# Fitting an antibody to a clostridial acyl carrier protein

The chemical problem at this site is that acidic loops run right alongside exposed hydrophobic side chains. A binder has to cover the greasy surface without stripping water from carboxylates it cannot pair with. The target is an acyl carrier protein from Clostridia, and the binder is an antibody Fv. All structures and binding outcomes here come from computation, not measurement.

Target sequence: MKEKILQICKNIDDTIDYSVDGLVDNGLLDSVTLIEIVSGLEDTLKISIPYEEISPENFNSIDAMIKMVTRYV

Starting design: VH: EVQLVESGGGLVQPGGSLRLSCAASGLTFSKYASRWVRQAPGKGLEWVSLIRRKGTTYYADSVKGRFIISRHNSKNILYLQMNSLRAEDTAVYFCARILPGGNLDVWGQGTAVTVSA VL: DIQLTQSPSFLSASVGDRVTITCRASQGVYFFLAWYQQKPGRAPKLLIYAVSNLQSGVPSRFSGSGSGTVFTLTISSLQPEDFATYYCQQDISYEATFGQGTKLEIK

Backbone model:
């Protein structure tokens, strides 16, 4: 799961260090990148992410994304 | 401690050009997305341009093809080259940094541009 | 293109009043919704980011709420320094649209 999500993120923007915390809070993920990652997660994992799950808490790290996504797989 | 200062505004005739500059202290433009936003006299805020952290640029339809946002990383300056200026481009122009949630958390004081015959 | 409509466009209130300004988006903007204060002749100042987060240095009488397409800015007890124009702003894409503004006047 982690490696799959990391690859989805890197396919969208490979210049970001995804190993850090605060991806949203520190401005590394802008709105365009974040929405593209959501679409990539939904398309690749064949899931539908609820609107309310799109939050800084769930996208501030790869581990947060994993925790969120596993609720829907 | 973070500060943005715009310069380069002035009076120009229709069809003319101006280059706006935004100097930063306490932040590095190459680490963040940044915008130009304008405000016509007595009007609301209107976005003009975006430069994303990795350098991709975007423009409002009203300025597309006439304005160019850029940055000089070693000088730490954001630019807006404005060409083929029109009366409707008359506004105060602000530069601003983008942080979490697309927020414009640091703004300059603005520089006034007047386009008039 | 996403339109933001603020209501009211003008508001007259007294010091100590509770004031609420509404921002309606033409489509969902997730958490990419911010509120700004602008005084005449000054740059806008960020008040609230990500719908409900108070920017550092902003008095706690300011608060934001909402979800989906409807968002509110609340001033719990209006102070003389709060007369200004207030804008909501979304940034879900490359385009950042602002509401038309709400001018808050002291009665």
């Amino acid at each position: 799961m982690k490696e799959k999500i990391l690859q989805i993120c890197k396919n969208i923007d490979d210049t970001i260090d995804y190993s850090v915390d605060g991806l949203v809070d520190n401005g590394l993920l802008d709105s365009v990148t974040l929405i593209e990652i959501v679409s990539g997660l939904e398309d690749t994992l064949k899931i539908s992410i609820p609107y309310e799950e799109i939050s800084p808490e769930n996208f501030n790290s790869i581990d947060a994304m994993i925790k969120m996504v596993t609720r829907y797989v | 401690e973070v500060q943005l200062v715009e310069s380069g505004g002035g009076l120009v005739q229709p069809g003319g050009s101006l280059r706006l500059s935004c100097a930063a202290s306490g932040l590095t433009f190459s680490k963040y997305a940044s915008r130009w936003v304008r405000q016509a006299p007595g009007k609301g805020l209107e976005w003009v341009s975006l430069i994303r952290r990795k350098g991709t640029t975007y423009y409002a339809d009203s300025v597309k093809g006439r304005f160019i946002i850029s940055r000089h990383n070693s000088k730490n300056i954001l630019y807006l080259q404005m060409n083929s200026l029109r009366a409707e481009d008359t506004a105060v122009y602000f530069c601003a940094r983008i942080l979490p949630g697309g927020n414009l958390d640091v703004w300059g004081q603005g520089t006034a541009v007047t386009v008039s015959a | 293109d996403i339109q933001l409509t603020q209501s009211p466009s003008f508001l007259s209130a007294s010091v100590g009043d509770r004031v609420t300004i509404t921002c309606r988006a033409s489509q969902g903007v997730y958490f990419f919704l911010a509120w700004y204060q602008q005084k005449p002749g000054r740059a806008p100042k960020l008040l609230i980011y990500a719908v409900s987060n108070l920017q550092s240095g902003v008095p706690s009488r300011f608060s934001g709420s909402g979800s989906g397409t409807v968002f509110t800015l609340t001033i719990s007890s209006l102070q003389p320094e709060d007369f200004a124009t207030y804008y909501c702003q979304q940034d879900i894409s490359y385009e950042a649209t602002f509401g038309q503004g709400t001018k808050l006047e002291i009665k």

Numbering is sequential along each chain rather than following an antibody scheme. At the start, heavy R52 and R53 form salt bridges with target D30 and D13, respectively. Light Y30, F31 and F32 cover a patch that includes target L34, I35 and I54, while light Y94 rests on target V32. Each design is built on the best so far, the baseline, and compared with it.

## Design 1

With heavy R53→Y and light F31→H, the binder is predicted to bind far more loosely. The arginine pairs with target D13 and hydrogen-bonds to T15, while the phenylalanine lies against target V24, L34 and the I54–P56 stretch. The variant has no reliable pose. Losing the charge, putting a polar ring on a greasy patch, or both could be responsible.

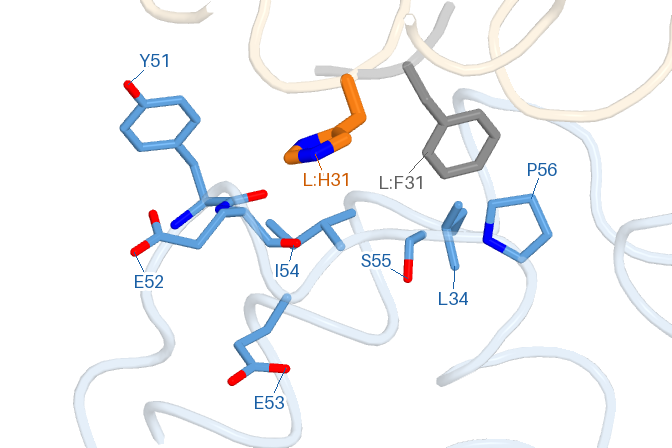
Light F31→H near target L34 and Y51 through P56, with the old side chain gray, the new one orange and target residues blue. These views use one predicted model apiece and draw its polar contacts as dashes; some don't hold up in repeat predictions, and the text doesn't count them.

## Design 2

Heavy R52→V and light G28→Y compromise predicted affinity. The arginine bridges to target D30, packs against V32 and hydrogen-bonds to T33, whereas the short, neutral valine only grazes D30. The tyrosine gains packing on target Y51, probably too little to compensate.

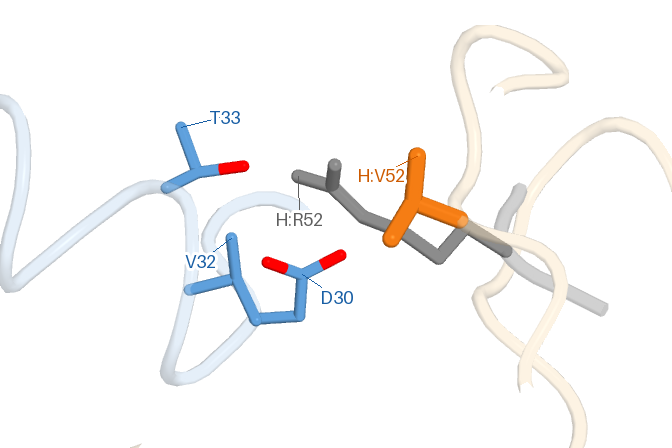
Heavy R52→V with target D30, V32 and T33.

## Design 3

Swap in light G28→A and F31→V, and the model gives a much weaker binder. Valine keeps target I54 and S55 but no longer reaches V24, L34 or P56, suggesting that hydrophobicity needs enough bulk behind it. Alanine makes no steady contact, and light Y30 loses its backbone hydrogen bond to target Y51.

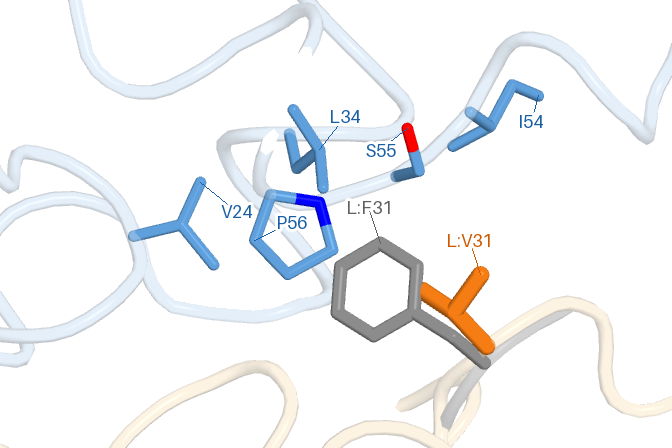
Light F31→V with target V24, L34, I54, S55 and P56.

## Design 4

With light V29→A and Y94→N in place, the binder is expected to fall far short of the baseline. The valine makes a backbone hydrogen bond to target Y51, and the tyrosine covers target V32. The variant finds no dependable pose. Alanine has the same backbone groups, so any harm from it would presumably come through loop shape.

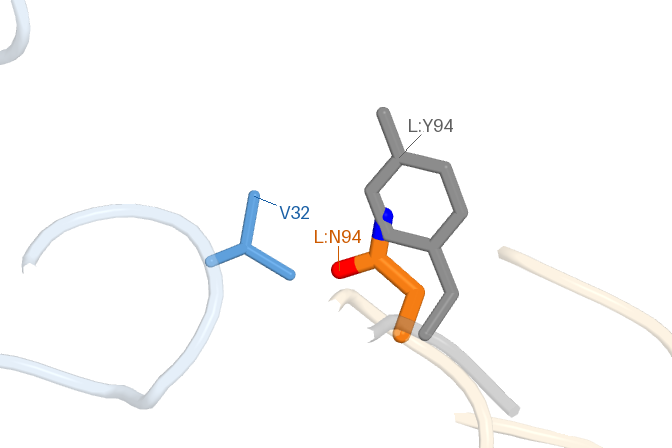
Light Y94→N near target V32, with the variant laid onto the earlier design's pose.

## Design 5

The variant with light F31→Y and D91→Y is dropped for weaker predicted binding. Light Y31 keeps most of the phenylalanine's partners but lets go of target L34. Light 91 keeps its backbone hydrogen bond to target S31, so the larger side chain adds no evident contact.

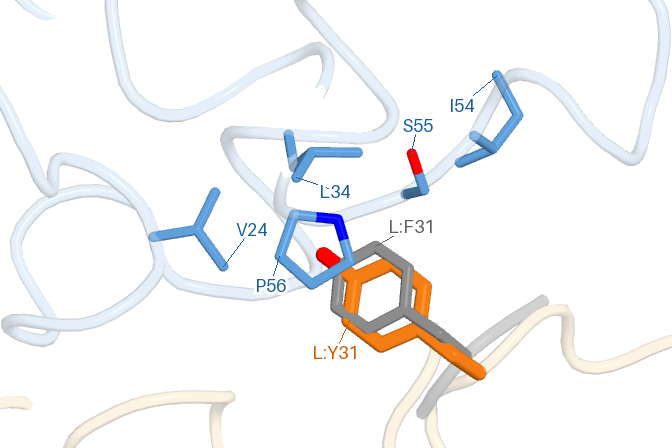
Light F31→Y with target V24, L34, I54, S55 and P56.

## Design 6

Light F31→W with Y94→N loosens modelled binding. Tryptophan touches the same target residues as phenylalanine, but asparagine hardly reaches target V32, and heavy P100 comes off target D25. Uncovering V32 is a plausible cost, though the larger ring may contribute too.

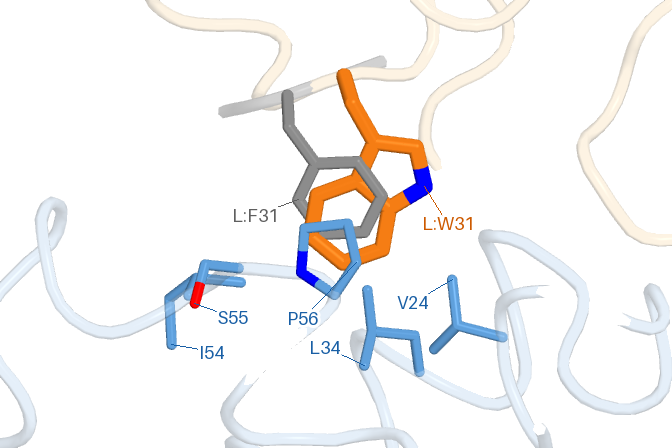
Light F31→W with target V24, L34, I54, S55 and P56.

## Design 7

Introducing heavy L99→F, light G28→S and light Y30→R sharply reduces predicted affinity. Heavy L99 and light G28 only brush the target, whereas light Y30 packs against target I35, Y51 and I54. A charge on that nonpolar surface is the natural suspect, but with three edits and no trustworthy pose, this remains an inference.

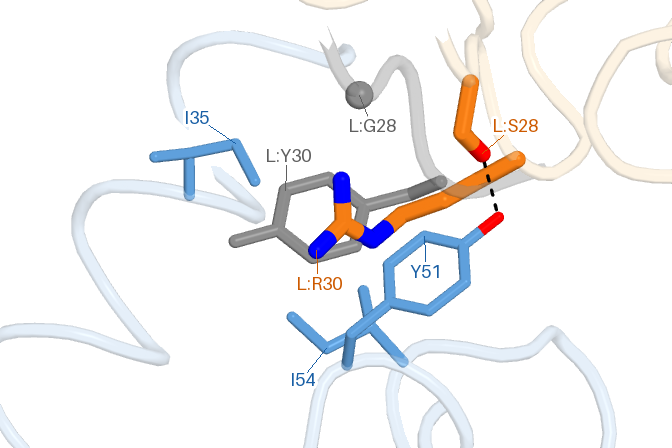
Light Y30→R and G28→S with target I35, Y51 and I54.

## Design 8

Swap in heavy G101→S and light G28→E, and predicted binding weakens. Serine gives up the glycine's faint touch on target V24. Glutamate packs against target Y51, but light Y30 loses its backbone hydrogen bond to that residue. Adding an acid against an acidic target may also cost something.

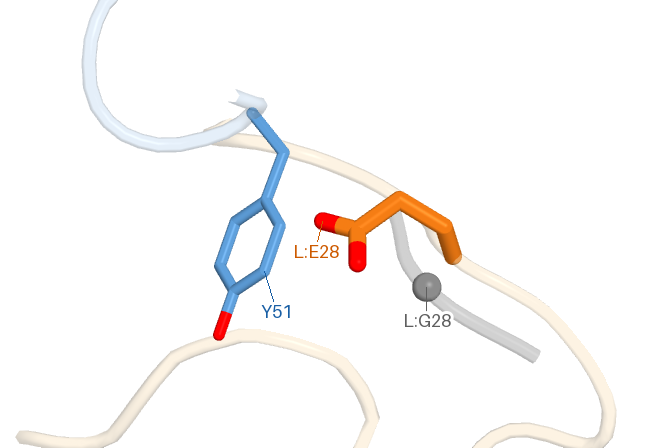
Light G28→E with target Y51.

## Design 9

With heavy P100→G, heavy G102→I and light D91→G, the binder is predicted to outbind the baseline and takes its place. Heavy 100 trades packing on target D25 for a main-chain hydrogen bond with V24, plausibly helped by a freer backbone and the amide hydrogen that proline lacks. The isoleucine just grazes target S31. Light G91 keeps the backbone bond to S31 while shedding a negative charge near target D30. The credit cannot be divided among the three.

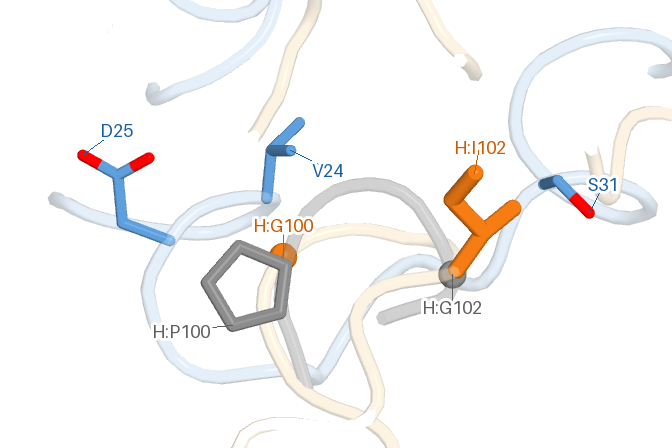
Heavy P100→G and G102→I with target V24, D25 and S31.

## Design 10

The variant with heavy L99→M and light F31→Y is predicted to bind worse and is set aside. In the new baseline, the leucine packs on target D25 and N26; methionine keeps only N26. This time tyrosine retains all the phenylalanine's partners, including target L34, so losing L34 is not an inevitable result of the added hydroxyl.

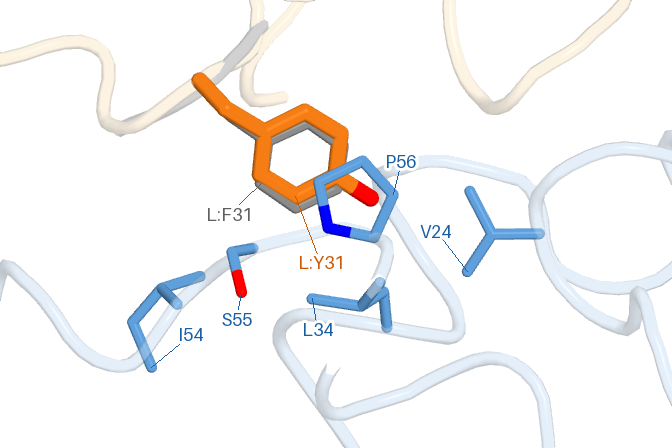
Light F31→Y with target V24, L34, I54, S55 and P56.

## Design 11

Given heavy G101→A and light G28→N, the modelled binder holds about as tightly as the baseline, which stays. Alanine replaces glancing contacts with a main-chain hydrogen bond to target S31. Asparagine, like glycine, merely skims target Y51, while light Y30 and G68 lose their backbone bonds to it. Gain and loss may roughly cancel.

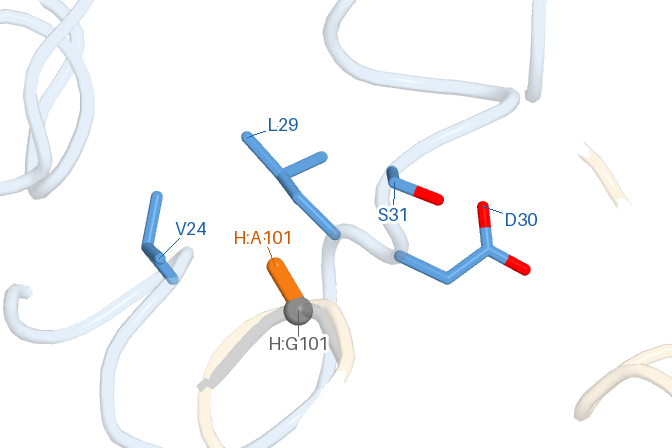
Heavy G101→A with target V24, L29, D30 and S31.

## Design 12

Heavy R52→Y, light F32→R and light I92→L together lower predicted affinity. The binder settles in a different pose: heavy Y52 lies on target S48 and P50, far from the arginine's partner D30, and light R32 pairs with target E42 instead of covering S31, L34 and I35. Light L92 only brushes target I35. The new salt bridge belongs to another arrangement altogether, so it adds nothing to the original interface.

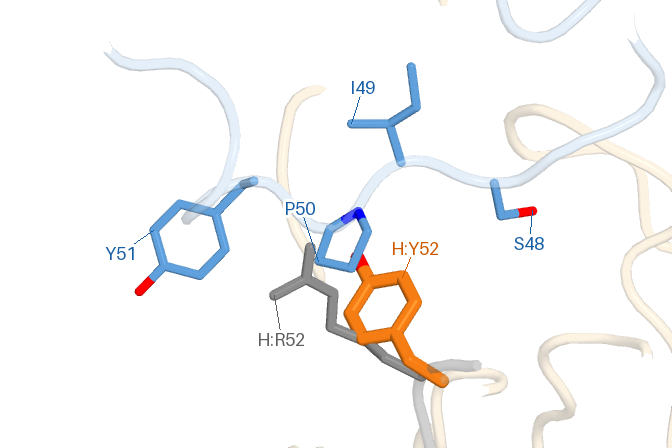
Heavy R52→Y near target S48, I49, P50 and Y51, with the old binder laid onto the new pose.

## Design 13

Swap in light N53→R and I92→L, and the result is a stronger predicted binder and a new baseline. The asparagine has no steady contact, whereas arginine reaches target D25 and E57 with salt bridges and packs against P56. Leucine turns a glancing touch on target I35 into real packing. Both suit their surroundings, charge against acids and hydrocarbon against hydrocarbon, though neither is tested alone.

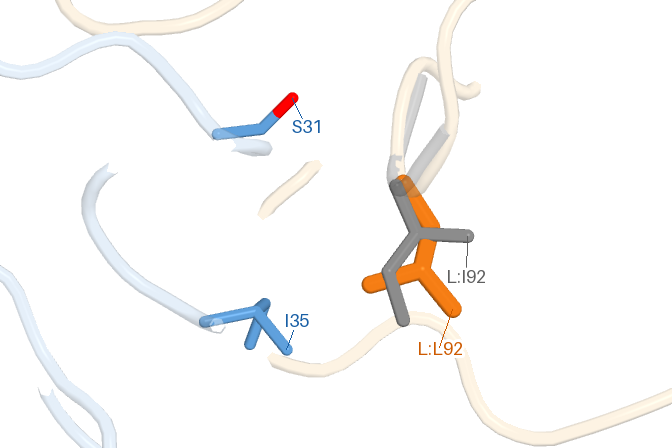
Light I92→L with target S31 and I35.

## Design 14

With heavy G100→A and G101→N in place, the binder is expected to roughly match the baseline, which is retained. Both glycines only skim the target in this baseline. Alanine still brushes target V24 and G27, asparagine makes no lasting contact, and light F32 slips off target I35. Glycine itself seems dispensable here.

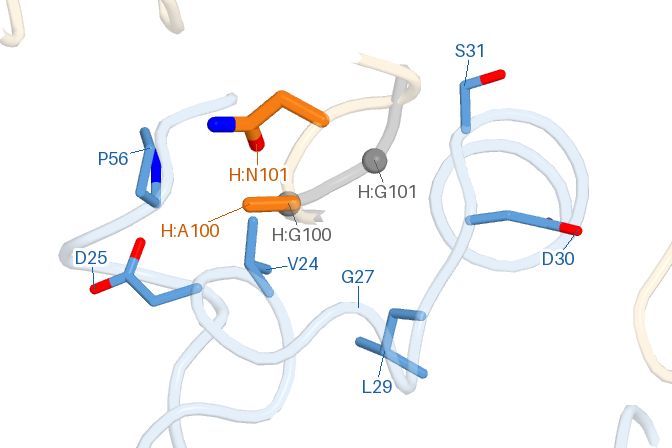
Heavy G100→A and G101→N with target V24, D25, G27, L29, D30, S31 and P56.

## Design 15

The variant with light L33→F and S93→G is kept, with better predicted binding. Light G93 makes a backbone hydrogen bond to target S31, which serine only grazes, perhaps because glycine lets the loop turn more freely. Light G68 loses its bond to target Y51. Neither residue at light 33 steadily touches the target, so contacts cannot explain any part it plays.

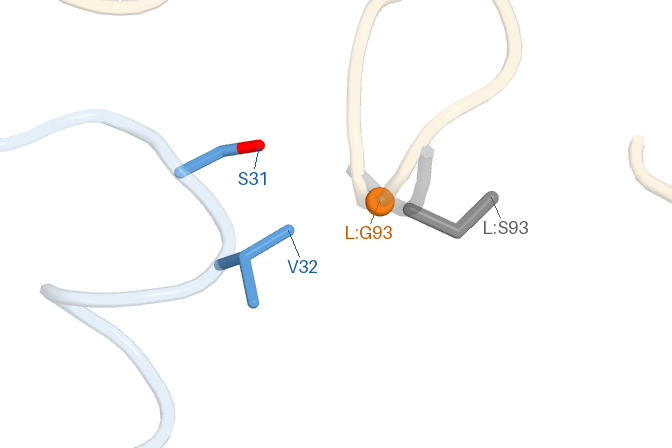
Light S93→G with target S31 and V32.

## What this target wants

The best design overall is design 15, with a confidently modelled interface and far better predicted binding than the start. It carries heavy P100→G and G102→I, plus light L33→F, N53→R, D91→G, I92→L and S93→G.

Final design: VH: EVQLVESGGGLVQPGGSLRLSCAASGLTFSKYASRWVRQAPGKGLEWVSLIRRKGTTYYADSVKGRFIISRHNSKNILYLQMNSLRAEDTAVYFCARILGGINLDVWGQGTAVTVSA VL: DIQLTQSPSFLSASVGDRVTITCRASQGVYFFFAWYQQKPGRAPKLLIYAVSRLQSGVPSRFSGSGSGTVFTLTISSLQPEDFATYYCQQGLGYEATFGQGTKLEIK

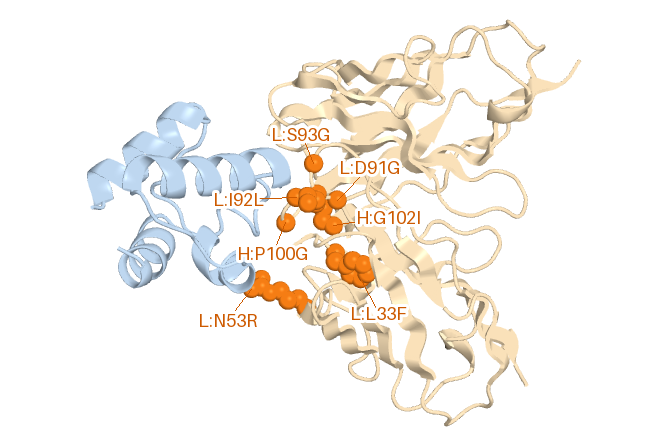
The whole final complex, with the target pale blue, the binder pale orange and side chains that differ from the start shown as orange spheres.

The predictions favor long, positive side chains against the acidic loops: heavy R52 on target D30, heavy R53 on target D13, and light R53 on target D25 and E57. Between them, they favor aromatic cover from light Y30, F31 and F32 over the patch around target L34, I35 and I54, extended by light L92 on target I35 and light Y94 on target V32. Phenylalanine is the safest choice at light 31, since every replacement comes in a design predicted to bind worse, though always with another edit.

Backbone matters as well. The favored design uses glycines at light 91 and 93 to hydrogen-bond to target S31, and light V29 and Y30 to hold target Y51. Heavy 100 and 101 appear more forgiving, and no design with a side chain at light 28 brings a gain. Above all, the predictions argue against removing the interface arginines or replacing the aromatic rings with small, polar or charged side chains.